The target here is holo-[acyl-carrier-protein] synthase from a Deltaproteobacteria bacterium, an enzyme that attaches the phosphopantetheine arm to acyl carrier protein. The binder is a small designed protein of 92 residues. Everything that follows is computed: a structure prediction model supplied both the poses and the judgement of each change, and nothing was measured in a laboratory.

Target sequence: MKTSNGVCSTGIDIVYIPRLVKYINDEAFLDRLLTDVEREYIFTKKIPYKHLAGRFAAKEAVMKALGTGWDKGIGWRDIEVINTPDGRPAVRLHSKAKDIVQSKNIFLSISYAKDIAVACAVLEGANELSHSNPCL

Starting binder sequence: GKLNITKEEFLQILAKLYDKDAKDVEKILEDMGIDLDLLLGMTPEEVAEKIKEYEKENGVEQESYDKKNEDQVLAILIIVIALAVTAYLASQ

The two are predicted to dock like this:
Amino acid sequence: MKTSNGVCSTGIDIVYIPRLVKYINDEAFLDRLLTDVEREYIFTKKIPYKHLAGRFAAKEAVMKALGTGWDKGIGWRDIEVINTPDGRPAVRLHSKAKDIVQSKNIFLSISYAKDIAVACAVLEGANELSHSNPCL
Amino acid sequence: GKLNITKEEFLQILAKLYDKDAKDVEKILEDMGIDLDLLLGMTPEEVAEKIKEYEKENGVEQESYDKKNEDQVLAILIIVIALAVTAYLASQ
């Protein structure tokens, strides 16, 4: 049974929510950052720019967990954050981002406290990979 | 079970976030009264209850998660500890 030592990497990002207020009506920014599903989700919320900040933090956290950068052929829309009916965030990867993660799993959490949004992504190895090939 | 991370790995995450040595982060947590060995030895459900207490006391809102999922609970624990450390450092 493989229960411990499955974490390959983590990423955490903190975003100042007011930073996003000016972008909530910026169509070019929203189109570059969000998929249609993500845009629809945040505009169902009472405070859309808070959830925009959550998405921003989540995409940054995932990018950090993948160990790469935005200038490596991965766009913001390639890291898609979706929510289950009970509100749980999950990550759907596209294009090159999907290729990097392969069979590994990404777990995502998003929290809000006063004026900040914080996201943490945990990348877990699929299973029995040799310890001689550390993910971190 | 317990959370899927070692104490050293957890400290390294925070060390990178705050640009500090892991030893300095460990001392900060000790000064704050945070027993990382205890937390990482708990079940995901036990950690989730501790997180819920902290969030209630400190006005933290979180998106839903599966409190039985070790990695989701770990991610939120990292967030909560980071929030606490950030507040502590701001007060110094």
């Amino acid at each position: 049974m493989k229960t411990s030592n499955g974490v390959c990497s983590t990423g955490i990002d903190i975003v100042y929510i007011p930073r996003l207020v000016k972008y909530i009506n910026d169509e070019a920014f929203l189109d570059r950052l969000l998929t249609d599903v993500e845009r629809e989700y945040i505009f169902t919320k009472k405070i859309p720019y808070k959830h925009l900040a959550g998405r921003f933090a989540a995409k940054e956290a995932v990018m950090k967990a993948l160990g790469t950068g935005w200038d490596k052929g991965i766009g913001w829309r390639d890291i898609e954050v979706i929510n289950t009916p009970d509100g749980r965030p999950a990550v759907r990867l596209h294009s090159k981002a999907k290729d990097i993660v392969q069979s590994k799993n990404i777990f995502l959490s998003i929290s809000y406290a006063k004026d900040i949004a914080v996201a943490c992504a945990v990348l877990e190895g699929a299973n029995e990979l040799s310890h001689s090939n550390p993910c971190l | 079970g317990k959370l899927n991370i070692t104490k050293e790995e957890f400290l390294q995450i925070l060390a990178k976030l705050y640009d500090k040595d892991a030893k300095d982060v460990e001392k900060i947590l000790e000064d704050m009264g945070i027993d990382l060995d205890l937390l990482l030895g708990m079940t995901p459900e036990e950690v989730a209850e501790k997180i819920k207490e902290y969030e209630k006391e400190n006005g933290v809102e979180q998106e839903s998660y599966d409190k039985k999922n070790e990695d989701q609970v770990l991610a939120i624990l990292i967030i909560v500890i980071a929030l606490a450390v950030t507040a502590y450092l701001a007060s110094q």

In its predicted pose, the starting binder met the target with two main elements. The first was a loop running through Glu61, Gln62, Glu63 and Ser64. Glu61 formed a salt bridge with target Lys50, while its backbone paired with that of target Tyr112. Gln62 lay against target Ser111. Glu63 hydrogen-bonded to target Asn83 and Tyr112, and its backbone paired with target Ile110. Ser64 sat beside target Gly87 and Arg88.

The second element was a long helix, the binder's fifth. Asp71 rested on target Phe107 and Val122, with target Glu124 close by. Further along, Leu74, Ala75, Ile78, Ile79 and Leu83 covered a largely hydrophobic strand surface that includes target Val118, Ala119, Cys120 and Val122. Ile13 and Leu17, from the first helix, added contacts with target Thr10 and Ile12. This design was the first current lead, and each mutant was compared with whichever design held that place at the time.

The first mutant carried Ile79 to Met, in the middle of the fifth helix. It was predicted to diminish binding, so the starting design remained the current lead. Ile79 had lain against target Ser109, Val118, Ala119 and Cys120. Met79 kept all of these and also reached target Ile110 and Ser111. The contact list therefore doesn't explain the loss, though the longer, unbranched side chain may simply have suited the space less well.

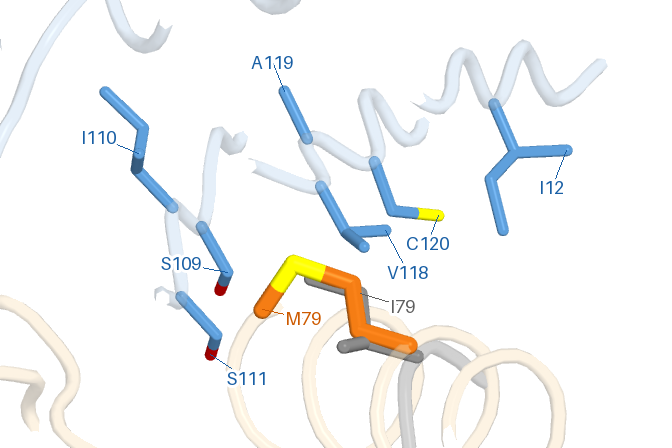
Ile79 to Met, with the old side chain in gray, the new one in orange, and target residues including Ser109, Val118, Ala119 and Cys120 in blue. These views use one predicted model apiece and draw its polar contacts as dashes; the text follows the consensus of the predictions, so the two can differ.

Next came Glu61 to Tyr, in the binding loop. This mutation was predicted to destabilize the complex, and the current lead was unchanged. Glu61 had paired its negative charge with target Lys50 and rested on target Tyr112. The model could not settle on a reliable position for Tyr61, so its new contacts are unknown. A likely reason for the drop is that tyrosine has no negative charge to offer the lysine.

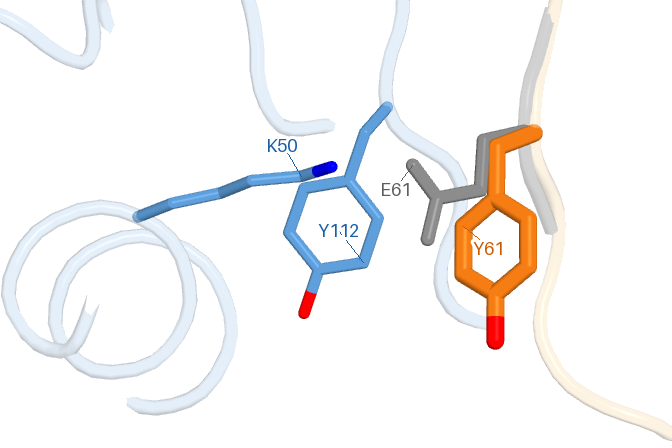
Glu61 to Tyr, shown with target Lys50 and Tyr112.

Ser64 to Tyr was tested three residues along the same loop. It was predicted to be harmless, neither a gain nor a loss, and was not carried forward. The serine side chain had hydrogen-bonded to the backbone of target Asp86 and touched target Gly87 and Arg88. Tyr64 covered more, adding target Pro89 and a hydrogen bond to Asp86. Nearby, Glu63 gained a hydrogen bond to target Tyr41 but lost its packing on target Pro89 and Tyr112. The extra contact may have been offset by those losses.

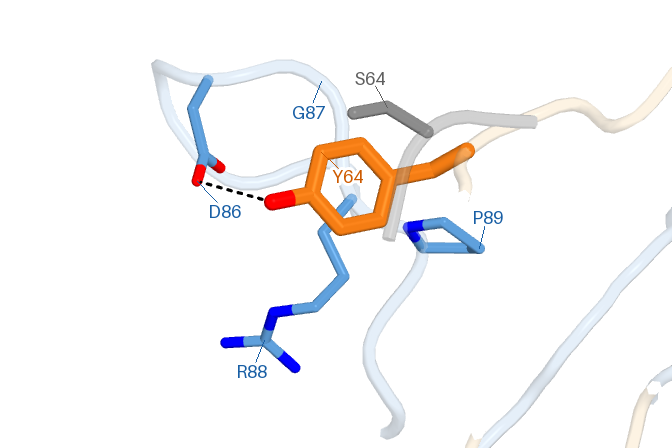
Ser64 to Tyr, shown with target Asp86, Gly87, Arg88 and Pro89.

The neighboring mutation, Tyr65 to Phe, removed a single hydroxyl group. Predicted binding was essentially unmoved, and the starting design stayed in place. Tyr65 had only a glancing contact with target Arg88, and Phe65 had the same. With so little contact at stake, the hydroxyl probably contributed little to the interface.

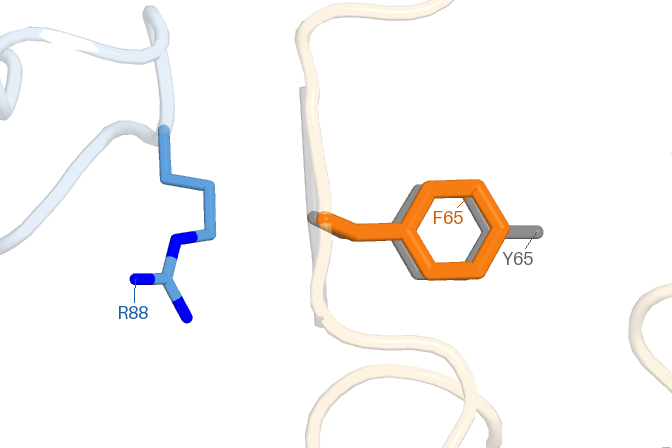
Tyr65 to Phe, shown with target Arg88.

In another mutant, Gln62 to Leu replaced a polar loop residue with a hydrophobic one. It was predicted to be very harmful, and the current lead stood. Gln62 had lain against target Ser111, whereas Leu62 had no position the model could place with confidence. The likely problem is polarity: leucine cannot hydrogen-bond with the serine-bearing strand beside it, as glutamine's amide can.

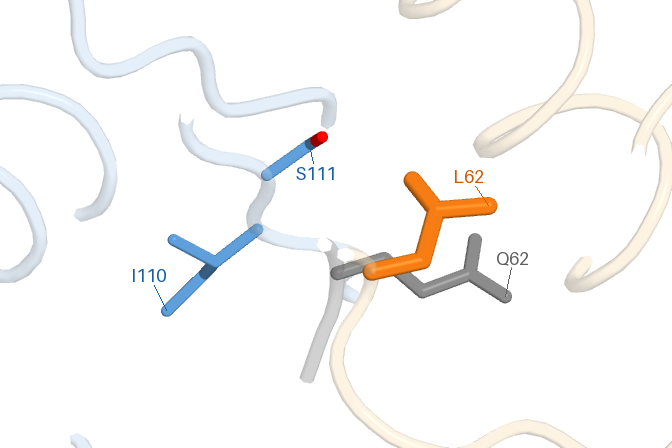
Gln62 to Leu, shown with target Ile110 and Ser111.

Position 64 was then revisited with Ser64 to Gly, which deleted the side chain altogether. This mutation was predicted to boost binding, and the Gly64 design became the current lead. The serine's hydrogen bond to the backbone of target Asp86 disappeared, leaving only faint contact with target Arg88 and Pro89. Meanwhile, the backbone of Glu63 paired with that of target Arg88, and Glu61 lost its packing on target Tyr112. One reading is that the small, flexible glycine let the loop settle more favorably than a side chain did.

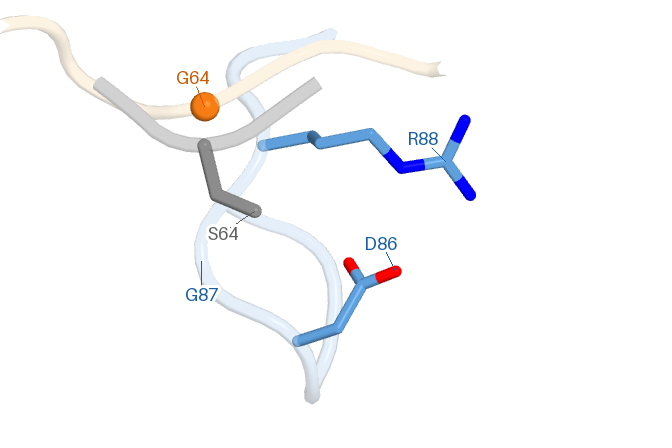
Ser64 to Gly, shown with target Asp86, Gly87 and Arg88.

On this new background, Ile79 to Leu was tried in the fifth helix. It was predicted to destabilize the complex strongly, and the Gly64 design remained the current lead. Leu79 kept every target contact of Ile79 and added Ile110. Elsewhere, the backbone pairing between Glu63 and target Arg88 was lost, as was Asp71's packing on target Val122. Since the two side chains are equally hydrophobic in character and differ mainly in branching, shape may matter here, but the contacts alone don't account for so large a fall.

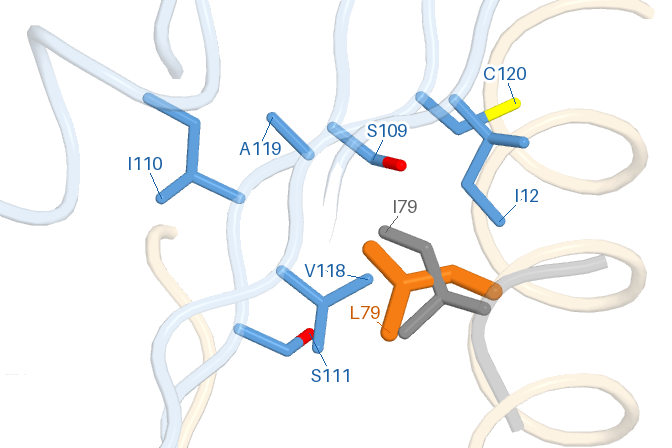
Ile79 to Leu, shown with target residues including Ser109, Ser111, Val118, Ala119 and Cys120.

The following mutant changed Glu63 to Gln, keeping the side chain's size while removing its charge. It was predicted to be harmful, so the lead did not change. In the Gly64 design, Glu63 formed a salt bridge with target Arg55 and hydrogen bonds to target Asn83 and Tyr112. Gln63 lost all of these, along with the packing on Tyr112, although its backbone still paired with target Ile110. The missing negative charge opposite Arg55 is the plainest explanation.

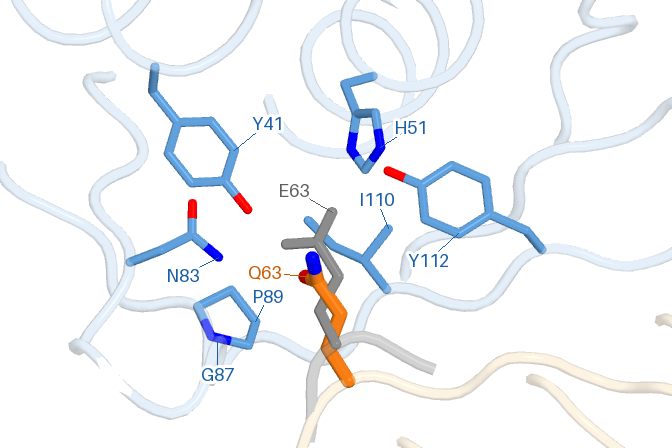
Glu63 to Gln, shown with target residues including Asn83, Pro89, Ile110 and Tyr112.

Ile79 to Thr brought a hydroxyl group to the helix position already tested with methionine and leucine. It was predicted to stabilize the complex by a large margin, and the design with Gly64 and Thr79 became the current lead. Thr79 hydrogen-bonded to target Ser109 and Ser111 while still packing on Ser109, Val118, Ala119 and Cys120. Gln62 also gained a hydrogen bond to Ser109, though Glu63's backbone pairing with target Arg88 was lost. Threonine probably suited this spot because it offers a polar group to the serines and still has a methyl group for the hydrophobic residues.

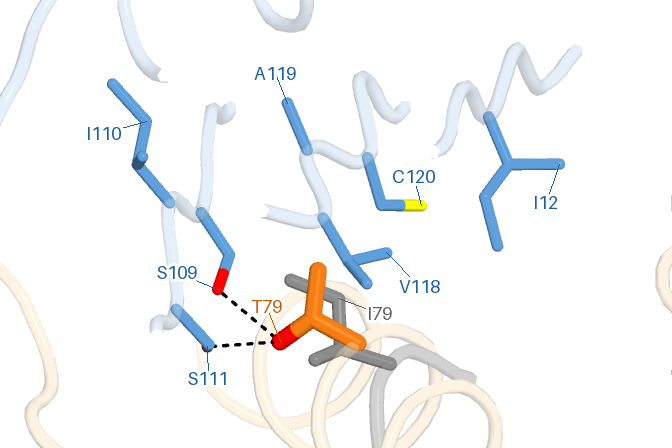
Ile79 to Thr, shown with target residues including Ser109, Ser111, Val118, Ala119 and Cys120.

Asp66 to Asn, back in the loop, exchanged a charged side chain for a neutral one of similar size. The effect on predicted binding was negligible, and the mutation was not kept. Both Asp66 and Asn66 only brushed target Arg88. A contact that slight probably gave the negative charge little to do.

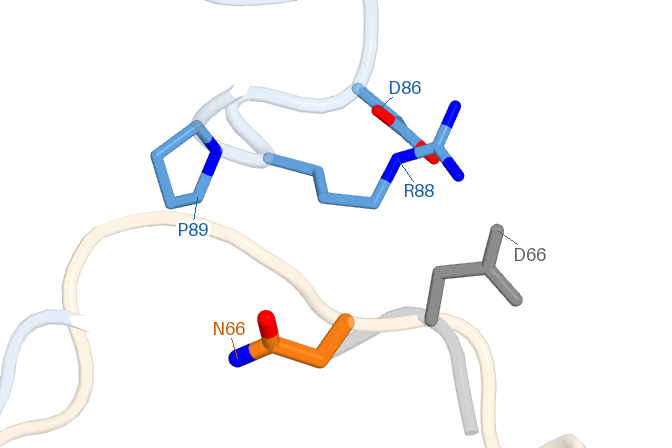
Asp66 to Asn, shown with target Asp86, Arg88 and Pro89.

With Ala75 to Lys, a small helix residue gave way to a long, positively charged one. The mutant was predicted to be severely harmful, and the current lead held. Ala75 had made only light contact with the target strands around Phe107, Ser109, Cys120 and Val122. Lys75 packed on Phe107 and Val122 and formed a salt bridge with target Glu124, yet Asn69 and Asp71 both lost their packing on Phe107. The lysine was probably too bulky for this close-packed position, and its new salt bridge did not make up for that.

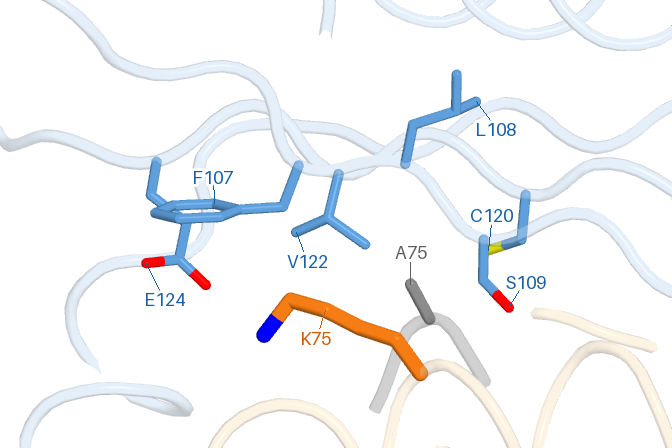
Ala75 to Lys, shown with target residues including Phe107, Cys120, Val122 and Glu124.

Thr79 to Val made for a close comparison, because valine resembles threonine in size and shape but has a methyl group in place of the hydroxyl. Binding was predicted to diminish greatly, and Thr79 stayed in the current lead. Val79 still packed on target Ser109, Ser111, Val118, Ala119 and Cys120, but both hydrogen bonds to the serines were gone. The result suggests that the hydroxyl, more than the side chain's shape, accounts for threonine's advantage.

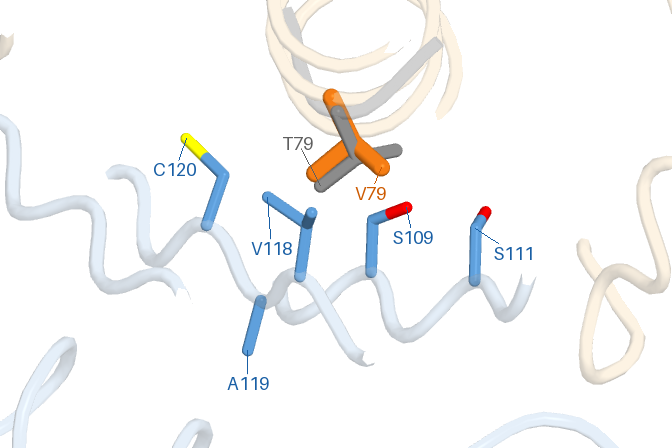
Thr79 to Val, shown with target Ser109, Ser111, Val118, Ala119 and Cys120.

Glu63 to Tyr then put a large aromatic side chain in the center of the loop. It was predicted to destabilize the complex badly, leaving the lead as it was. Glu63 had by now held a salt bridge with target Arg55 and hydrogen bonds to target His51, Asn83 and Tyr112. Tyr63 kept the bonds to His51 and Tyr112 and packed more widely, but it lost Asn83 and the salt bridge. As with glutamine, the absence of a negative charge facing Arg55 is a probable cause.

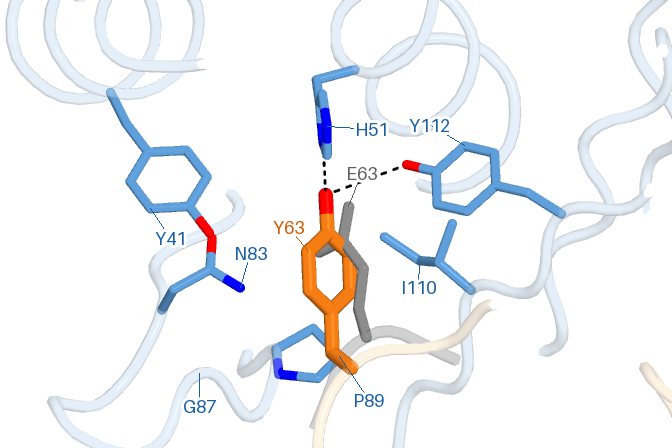
Glu63 to Tyr, shown with target residues including His51, Asn83, Pro89, Ile110 and Tyr112.

Leu74 to Tyr enlarged a hydrophobic residue on the fifth helix. The mutation was predicted to be harmful, and it was set aside. Leu74 had packed on target Val122, but Tyr74 held no lasting contact with the target. Leu3 took up some contact with Val122, while Gln62 lost its hydrogen bond to target Ser109 and Asn69 its packing on target Phe107. The bulkier, more polar tyrosine seems to have been a poor replacement beside valine.

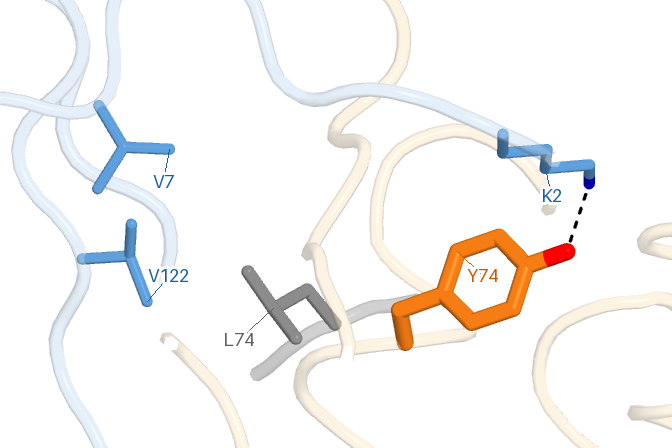
Leu74 to Tyr, shown with target Lys2, Val7 and Val122.

At Gln62, the mutation to Phe tested an aromatic side chain in the loop. It was predicted to diminish binding sharply, so glutamine was retained. In the current lead, Gln62 hydrogen-bonded to both target Ser109 and target Ser111. Phe62 merely packed on Ser111, and Glu61 lost its packing on target Tyr112. Phenylalanine, like leucine, has no polar group to offer these serines.

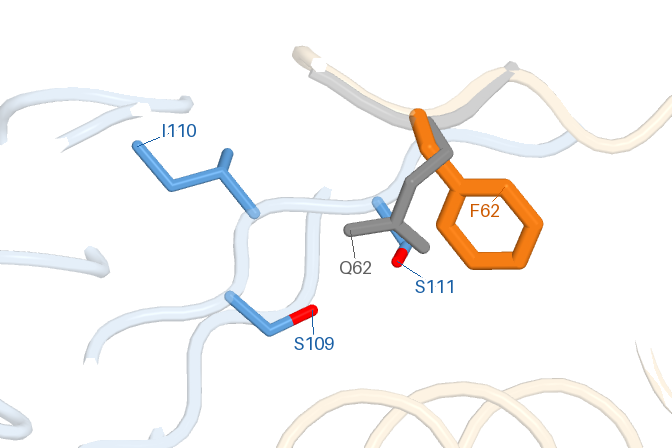
Gln62 to Phe, shown with target Ser109, Ile110 and Ser111.

Asp71 to Asn neutralized a charge near the start of the fifth helix. It was predicted to be helpful, and the design with Gly64, Thr79 and Asn71 became the current lead. Asp71 had sat on target Phe107 and Val122 with its negative charge near that of target Glu124. Asn71 kept the packing, hydrogen-bonded to Glu124, and made another hydrogen bond to the backbone of target Asn5. Relief from the repulsion between like charges is a likely contributor.

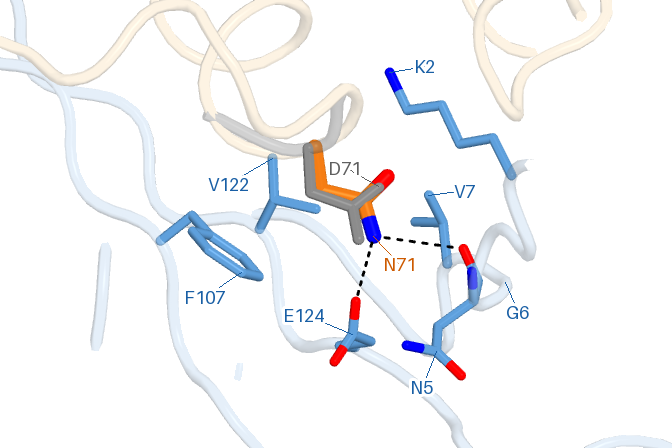
Asp71 to Asn, shown with target residues including Asn5, Phe107, Val122 and Glu124.

Glu61 to Asp shortened the acidic side chain while keeping its charge. It was predicted to be harmless, with no real change, and the lead remained the same. Asp61 preserved the salt bridge with target Lys50, the backbone pairing with target Tyr112 and the packing on that tyrosine. Retaining the negative charge probably mattered more than the side chain's exact length.

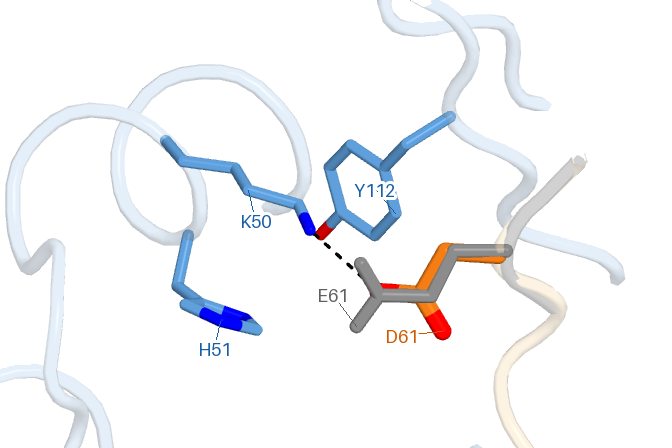
Glu61 to Asp, shown with target Lys50, His51 and Tyr112.

Tyr18 to Leu altered the first helix, at the margin of the interface. Predicted binding stayed level, and Tyr18 was kept. Tyr18 had packed on target Ile14, whereas Leu18 had no stable contact with the target. Its neighbor Leu17 picked up a contact with target Asp13. The tyrosine's single contact was evidently dispensable in the model.

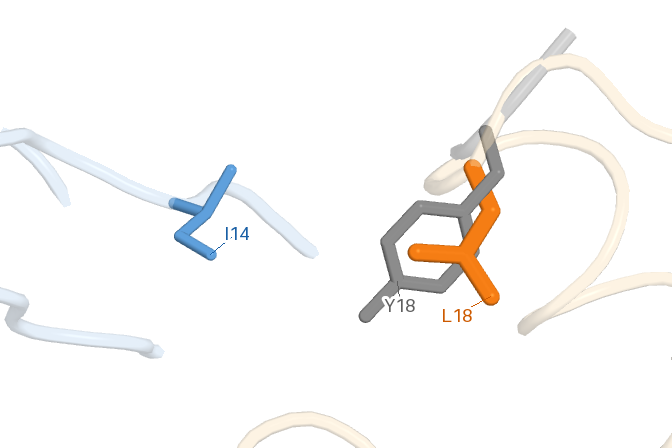
Tyr18 to Leu, shown with target Ile14.

Ile78 to Met replaced one hydrophobic side chain with another, next to Thr79. The prediction was again neutral, and the mutation was not adopted. Met78 packed on target Ile12 and Cys120, just as Ile78 had. Asp66 also formed a salt bridge with target Arg88, without any overall predicted gain. The similar hydrophobic character of the two side chains may explain why the swap was tolerated.

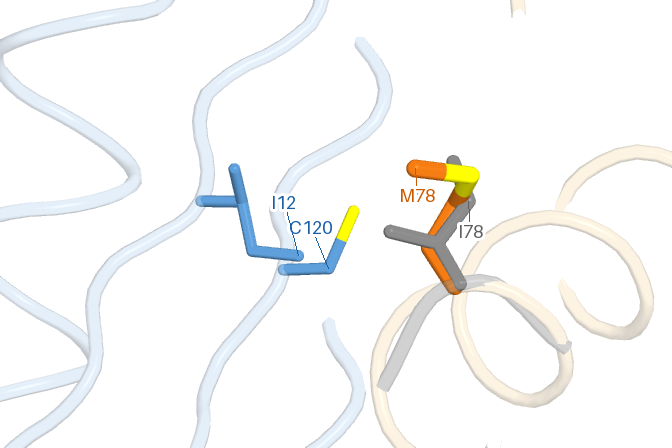
Ile78 to Met, shown with target Ile12 and Cys120.

The best design overall was therefore the one carrying Ser64 to Gly, Ile79 to Thr and Asp71 to Asn. Together, these mutations were predicted to stabilize the complex far beyond the starting design.

Final binder sequence: GKLNITKEEFLQILAKLYDKDAKDVEKILEDMGIDLDLLLGMTPEEVAEKIKEYEKENGVEQEGYDKKNENQVLAILITVIALAVTAYLASQ

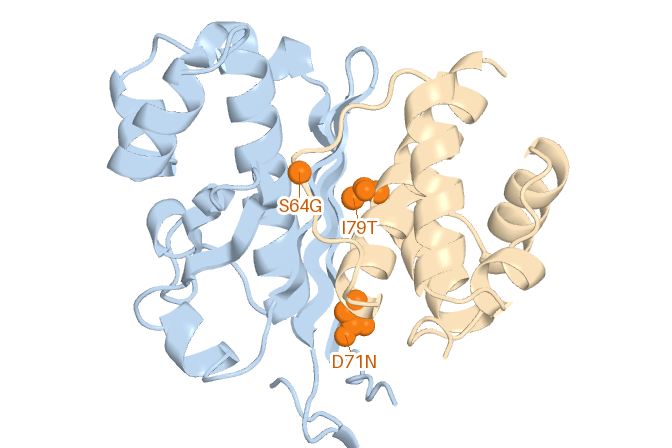
The whole final complex, with the target in pale blue, the binder in pale orange, and the side chains that differ from the starting design as orange spheres.

For this target, the predictions favor a binder that matches a polar, charged loop to one part of the site and a mostly hydrophobic helix to another. In the loop, position 61 wants a negative charge for target Lys50: aspartate served as well as glutamate, while tyrosine did not. Position 62 favors glutamine, which can hydrogen-bond to target Ser109 and Ser111; leucine and phenylalanine both fared much worse. Position 63 calls for glutamate, whose charge faces target Arg55, and neither glutamine nor tyrosine replaced it. At position 64, glycine was preferred to serine or tyrosine, though the reason is less certain.

On the helix, position 79 favors threonine. The valine comparison points to its hydroxyl, set between the target serines and the hydrophobic strand residues, while methionine and leucine did worse than the original isoleucine. Position 71 favors neutral asparagine over aspartate near target Glu124. Position 74 suits leucine against target Val122, and position 75 favors small alanine over lysine, even though lysine could reach Glu124.

Positions 18, 65, 66 and 78 tolerated the changes tried, so they appear to offer less leverage, at least for those substitutions. Ile13, Leu17, Asn69 and Leu83 also touch the target, but they were never varied, so their importance remains open. The main things to avoid are hydrophobic replacements facing the target serines, loss of the acids opposite Lys50 and Arg55, a negative charge beside Glu124, and bulk at position 75. More contact was not a reliable guide: several mutants touched more of the target and were still predicted to bind less well.